# Nanobody variants against arsenate reductase

The target is arsenate reductase from Pseudomonadota: MSRKVTIYHNPRCSKSRETLALLKDKGVEPEVVLYLDTPPDADTLKQLLKQLGFSSARQLMRHKEDLYRELILADPALTEDQLIAAMIDNPRLIERPIVVNEKGARIGRPPEAVLEILP

The starting binder is a nanobody (VHH): EVQLLESGGGLVQPGGSLRLSCAASGFTFSSYAMSWVRQAPGKGPEWVSGIISSSSTTYYADSVKGRFTISRDNSKNTLYLQMNSLRAEDTAVYYCARYDLTSSGRLNVYRGQGTLVTVSS

Backbone model:
Amino acid sequence: MSRKVTIYHNPRCSKSRETLALLKDKGVEPEVVLYLDTPPDADTLKQLLKQLGFSSARQLMRHKEDLYRELILADPALTEDQLIAAMIDNPRLIERPIVVNEKGARIGRPPEAVLEILP
Amino acid sequence: EVQLLESGGGLVQPGGSLRLSCAASGFTFSSYAMSWVRQAPGKGPEWVSGIISSSSTTYYADSVKGRFTISRDNSKNTLYLQMNSLRAEDTAVYYCARYDLTSSGRLNVYRGQGTLVTVSS
């Protein structure tokens, strides 16, 4: 339980696949969350932001995603709750992969960044 | 029913000026931050400017800073965009926008039909 590692994974994303392979090479068998199929809820996203050390939901977003422009997510009038709601409704906006354990969370871009939280 | 009606667009020469208006109804205008968004032909929407409900803080995209001024009159439920020193790149349909969360937690973007600004010699 206390050594559980989770990866928020997109199998169609090369960095996500590379990060999963890196975890396996280090002897870690993570719980894989296919977040595009089972989107995280608001409480989960808020906790991920804390674990990543992010002060804004925009730091967890893919700014080059077409939906980022279509939903006008750069607009400073949007609150943090509204940005989180956008990611829940449109999980393609969520940056990936995200690796999480008891020490915190890291985005695997580059994949090696996740090694910072491994034992 | 939330309604936003933009007006004041037209044809203008480079270097010219236009003032856009957005008449709001169907909601408590004074309680909402408001934004201007534009969409050039064949492109996605681009945020231009925003203003908080109290009018005390305004925001601008880098592409329009120093040339555009957003303002609001809460007593008239009206949002304004003063556009000076217009360039060909400012040609677009301009929308005013308001955001909301549904009871299910989805982000809604409300905007009107837009008003066309064409900057051309």

The site is a target loop carrying I72, L73, D75, P76, A77 and L78, set between helices. R69 and E70 precede it, and a helical face running from D81 to D89 follows, with A42 nearby. Numbering is sequential along each chain, not by an antibody scheme.

At the start, the binder's S35, W47 and Y99 all hydrogen-bond to target D75. Framework residues V37 and P45 cover target I72, while in CDR3, L101 and L107 meet target Q82 and R106 forms a salt bridge with target D89.

Every effect rests on a prediction model's rating of the interface, so structures and outcomes alike are computed, not measured.

## Round 1: Y99H

Relative to the starting design, Y99H makes the predicted interaction neither stronger nor weaker. In CDR3, the tyrosine bonds to target D75 and leans on L78, whereas histidine only grazes E70 and L71, with the nanobody docked differently. That rearrangement may offset the lost contacts. Y99 stays.

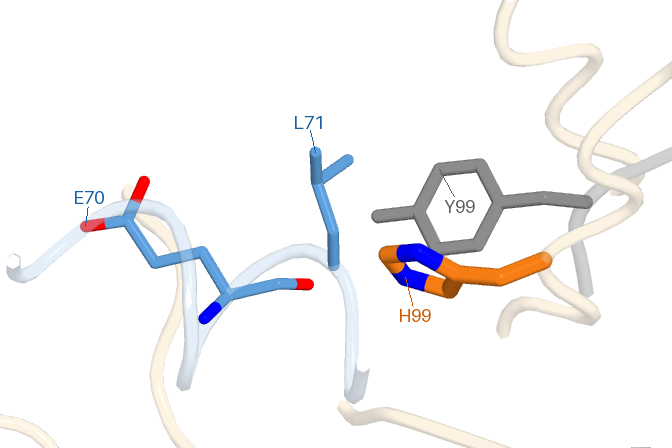
Y99H near target E70 and L71, with the old binder laid onto the new pose, the old side chain gray, the new one orange and target residues blue. The close-ups each come from a single predicted structure, whose polar contacts are dashed; the text goes by what most predictions agree on, which may be fewer bonds.

## Round 2: G105F

Versus the running best, G105F is predicted to bind better. Glycine at this CDR3 position hardly reaches target A85, but phenylalanine lies against A42, D81, I84, A85 and I88. The pose shifts and binder R106 loses its packing against D89, a cost probably outweighed by covering this largely hydrophobic patch. G105F is carried forward.

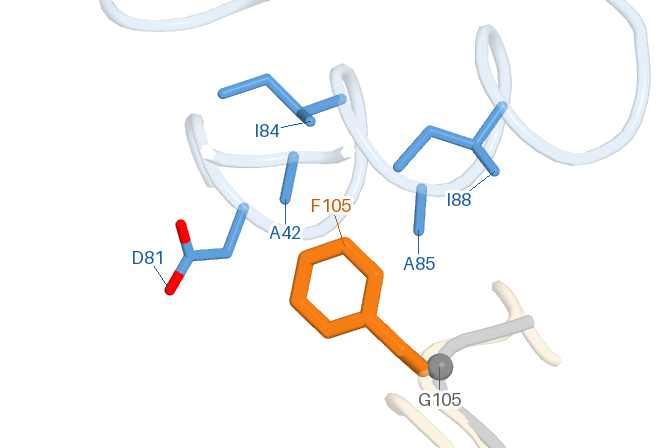
G105F with target A42, D81, I84, A85 and I88.

## Round 3: A33V

For A33V, the prediction is sharply reduced binding. In CDR1, valine turns a glancing contact with target A77 into real packing, and binder R106 settles back against D89. However, F105 loses target A42, D81 and I84. Extra bulk beside the loop may lever CDR3 off its patch, so A33 stays.

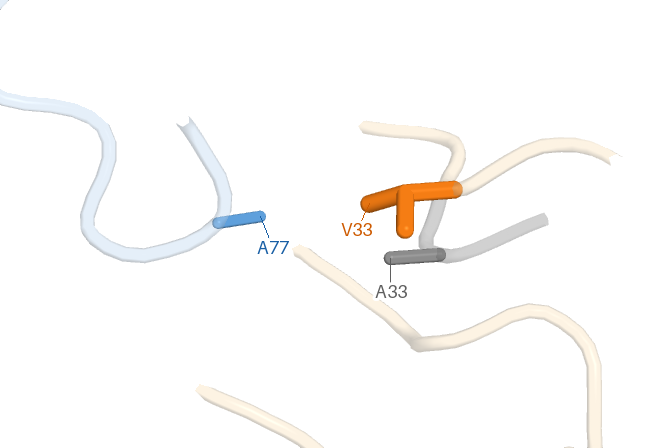
A33V with target A77.

## Round 4: L107F

Relative to the running best, L107F leaves the modelled interaction about as strong. The CDR3 leucine contacts target L78 and Q82. Phenylalanine adds L71, L73, A85, A86 and a backbone hydrogen bond to D89, and binder W47 gains I72. Meanwhile F105 gives up D81 and I84, so gains and losses may cancel. L107 is retained.

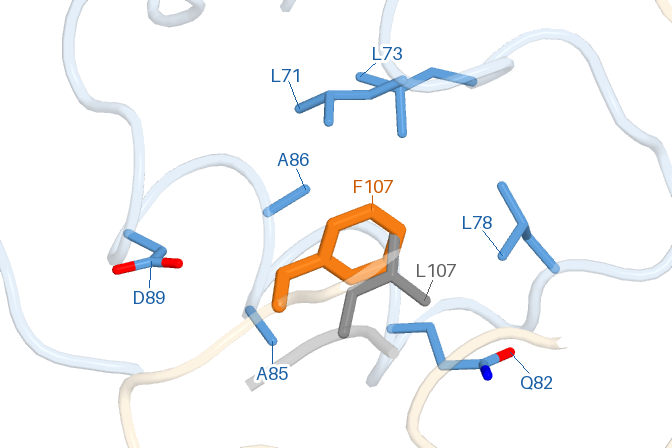
L107F with target L71, L73, L78, Q82, A85, A86 and D89.

## Round 5: S35Y

Versus the running best, S35Y is expected to bind far worse. The small CDR1 serine hydrogen-bonds to target D75, and tyrosine is probably too large to put its hydroxyl in the same place. The variant cannot be positioned reliably, so its contacts are unknown. S35 stays.

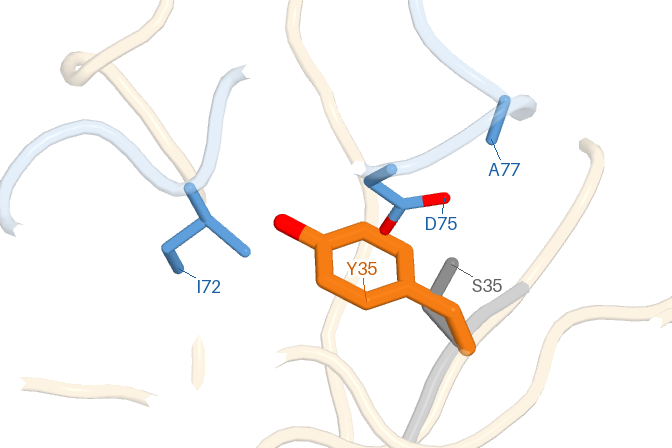
S35Y laid onto the earlier design's pose, with target I72, D75 and A77.

## Round 6: Y99H

Y99H returns, now alongside F105, and the predicted call is reduced binding. Tyrosine's hydrogen bond to target D75 and its packing with D75, A77 and L78 give way to histidine contacts with L71 and I72. The pose shifts, and F105 loses A42, D81 and I84. In round 1 there was no F105 to dislodge, which may explain why the same mutation costs more here. Y99 is kept.

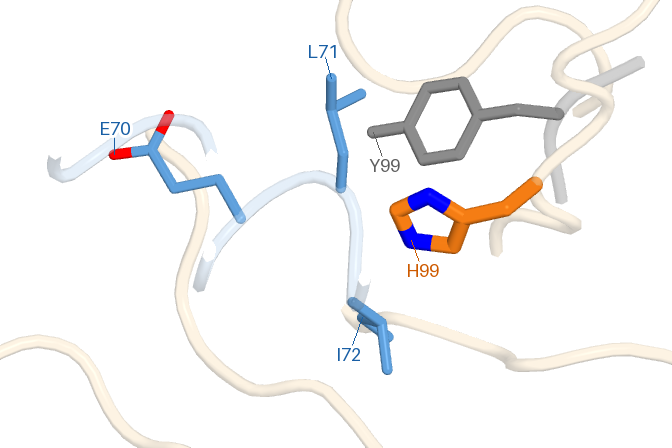
Y99H with target E70, L71 and I72, the old binder laid onto the new pose.

## Round 7: R106K

Relative to the running best, R106K makes the computed interaction neither stronger nor weaker. Both CDR3 side chains form a salt bridge with target D89, suggesting that the positive charge matters more than the group carrying it. The running best keeps R106.

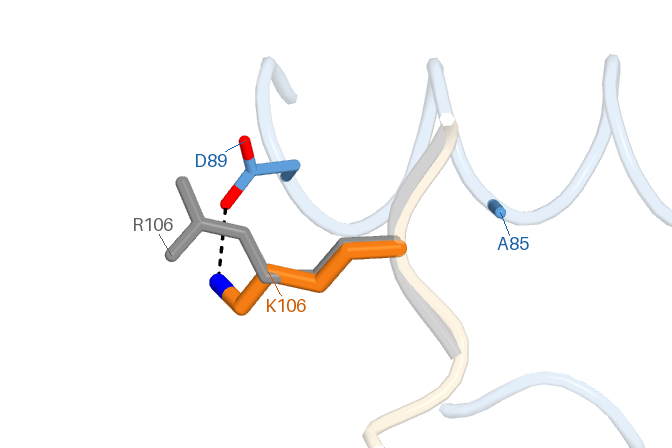
R106K with target A85 and D89.

## Round 8: I52G

Versus the running best, I52G binds better in the prediction. Neither residue at this CDR2 position makes a consistent contact with the target, so the contacts do not explain the gain. Glycine might let the loop settle differently, but that is conjecture. I52G joins G105F in the running best.

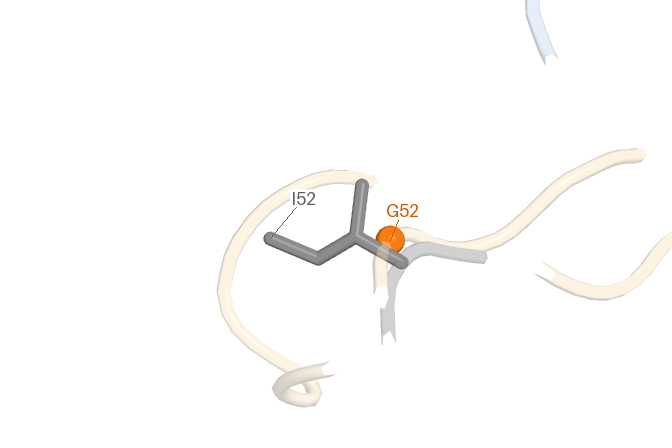
I52G, with no target residue close enough to draw.

## Round 9: D100S

For D100S, the prediction is essentially no change in binding. Aspartate and serine both merely brush target Q82, so the negative charge at this CDR3 position seems to matter little, even beside an acidic site. D100 remains.

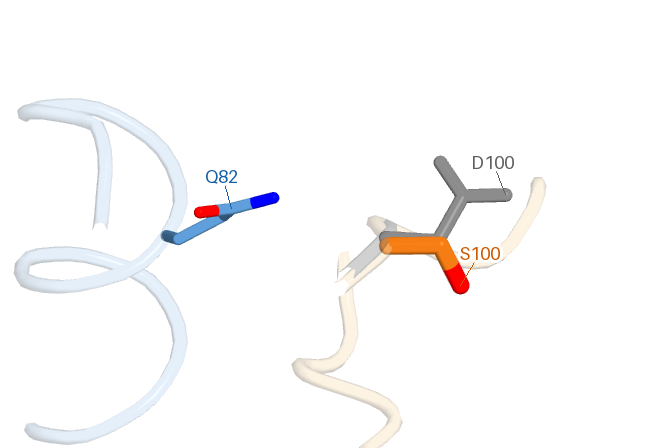
D100S with target Q82.

## Round 10: F105W

Relative to the running best, F105W weakens the predicted interaction. Tryptophan covers the same target residues as phenylalanine, A42, D81, I84, A85 and I88, but binder L101 comes away from Q82. The larger ring apparently disturbs its CDR3 neighbours without adding useful packing. F105 stays.

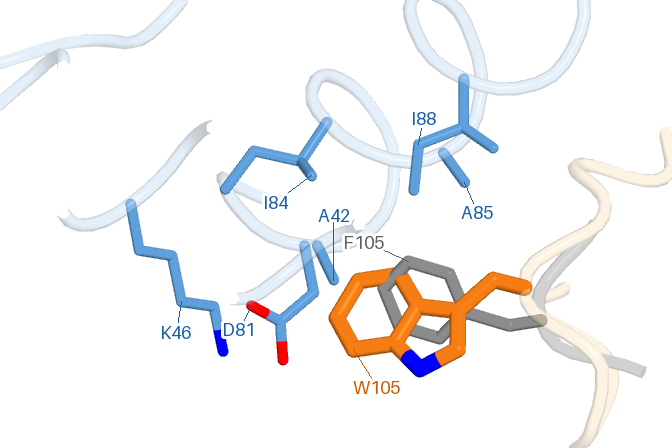
F105W with target A42, K46, D81, I84, A85 and I88.

## Round 11: F105V

Versus the running best, F105V is modelled to bind far worse. Of the target patch under phenylalanine, valine holds only I88. Contacts along the target loop also reshuffle: binder W47 and Y99 gain I72, P45 loses it, and Y99 loses A77. Hydrophobicity without reach seems insufficient, and the mutation is dropped.

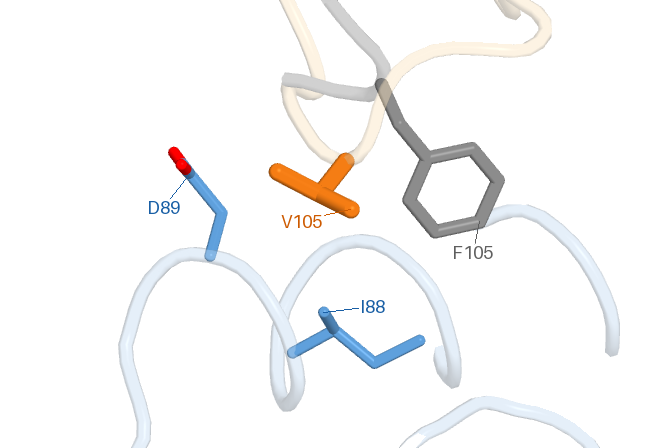
F105V with target I88 and D89, the old binder laid onto the new pose.

## Round 12: N108R

With N108R, the predicted call is enhanced binding. Neither asparagine nor arginine at this CDR3 position holds a lasting contact with the target. Added positive charge may complement the acidic site at a distance, though the contacts themselves offer no explanation. N108R is carried forward with G105F and I52G.

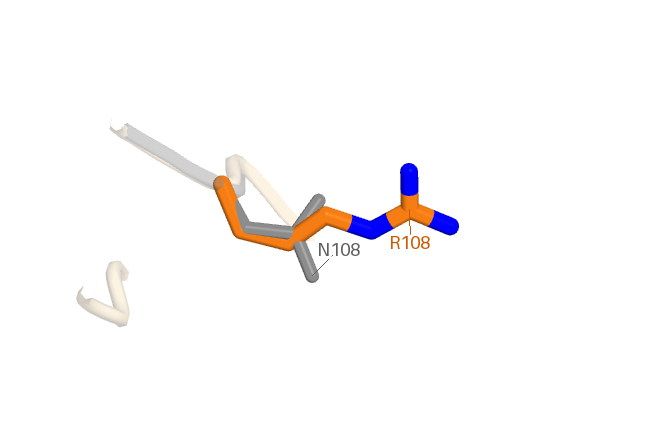
N108R, with no target residue near enough to show.

## Round 13: Y99M

Relative to the running best, Y99M makes the computed interaction much weaker. Methionine keeps target L78 but loses D75 and A77, and it has no hydroxyl for the hydrogen bond. Binder W47 also loses its bond to D75, and L107 leaves L78. In this pose, the tyrosine appears to organize its neighbours as well as making its own contacts. Y99 stays.

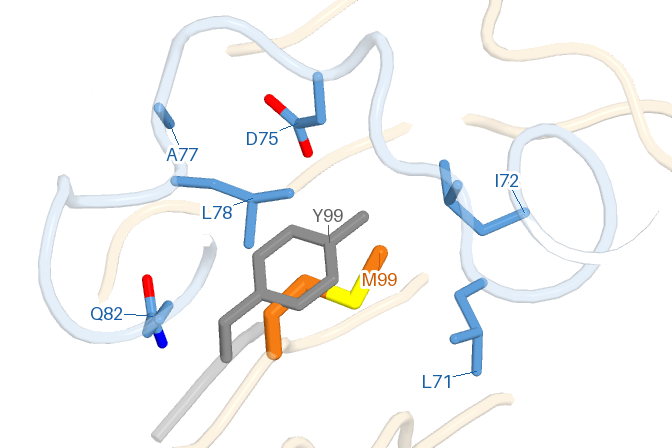
Y99M with target L71, I72, D75, A77, L78 and Q82.

## Round 14: L107K

Versus the running best, L107K is predicted to bind far worse. Leucine rests against target L78 and Q82, while the lysine variant finds no dependable docking arrangement. Since phenylalanine is tolerated here, the likely problem is burying a charge in largely nonpolar surroundings. L107 is kept.

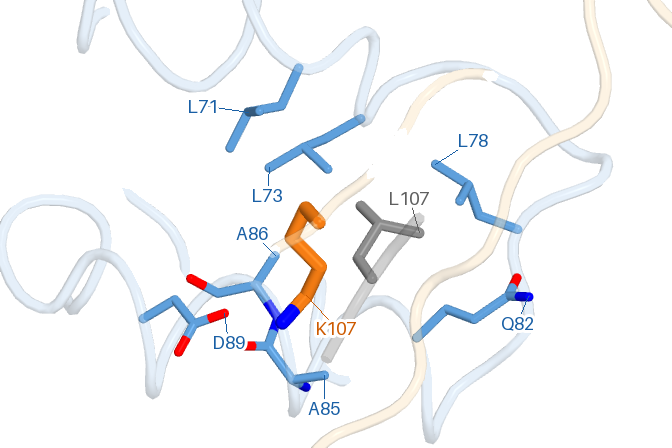
L107K laid onto the earlier design's pose, with target L71, L73, L78, Q82, A85, A86 and D89.

## Round 15: F105T

For F105T, the prediction is greatly reduced binding. Phenylalanine's broad coverage of the helical patch shrinks to a faint touch on target A85. Threonine is short and branched like valine, and more polar, which again suggests that the patch needs a large nonpolar surface. F105 remains.

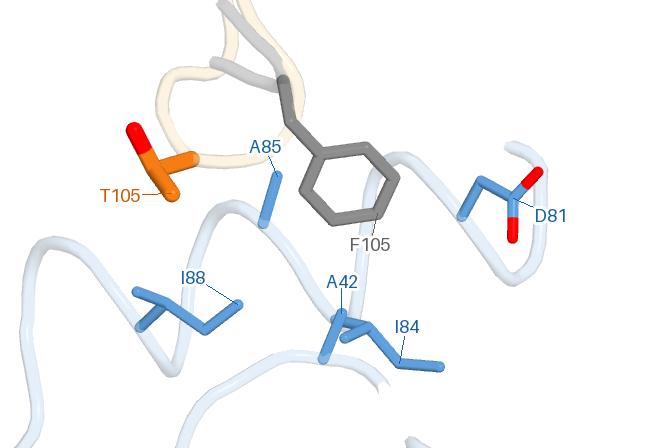
F105T with target A42, D81, I84, A85 and I88.

## Round 16: L101M

Relative to the running best, L101M makes the modelled interaction weaker. Methionine keeps this CDR3 position's contact with target Q82 and adds A85, while binder G44 gains a backbone hydrogen bond to R69. Those additions do not account for the loss, though ordering a more flexible side chain may carry a cost. L101 stays.

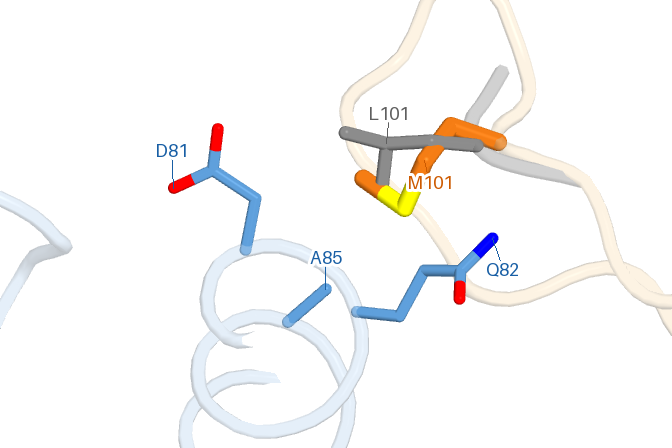
L101M with target D81, Q82 and A85.

## What this target wants from a binder

The best design of the series combines I52G, G105F and N108R: EVQLLESGGGLVQPGGSLRLSCAASGFTFSSYAMSWVRQAPGKGPEWVSGIGSSSSTTYYADSVKGRFTISRDNSKNTLYLQMNSLRAEDTAVYYCARYDLTSSFRLRVYRGQGTLVTVSS

It is predicted to bind far better than the start, and its interface is modelled with confidence.

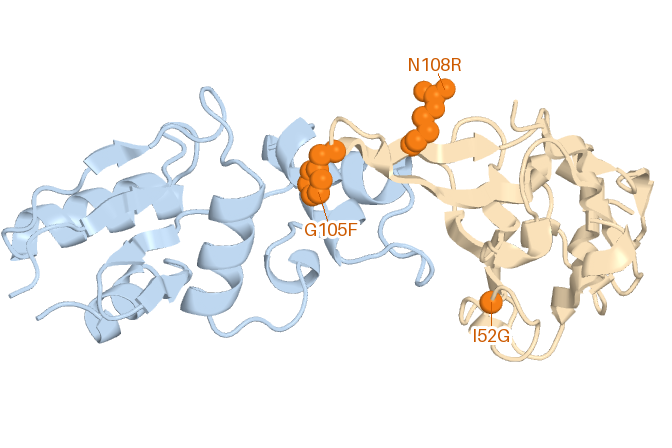
The final complex, with the target pale blue, the binder pale orange and the changes I52G, G105F and N108R as orange spheres.

The predictions favor a binder that holds both the target loop and the helix after it. On the loop, binder S35, W47 and Y99 supply hydrogen bonds to D75, while V37 and P45 cover I72 and the aromatic W47 and Y59 meet P76. On the helix, position 105 does best as phenylalanine, spanning the patch around target I84, A85 and I88. Around it, leucine is preferred to methionine at 101, leucine or phenylalanine suits 107, and either arginine or lysine at 106 pairs with target D89. G52 and R108 are also favored, though neither makes a steady contact.

The predictions argue against extra bulk at binder positions 33 and 35, lysine at 107, small side chains or tryptophan at 105, and replacing Y99 once F105 is present. Extra contacts alone do not ensure better predicted binding, especially when they come at the expense of F105's hold on the helix.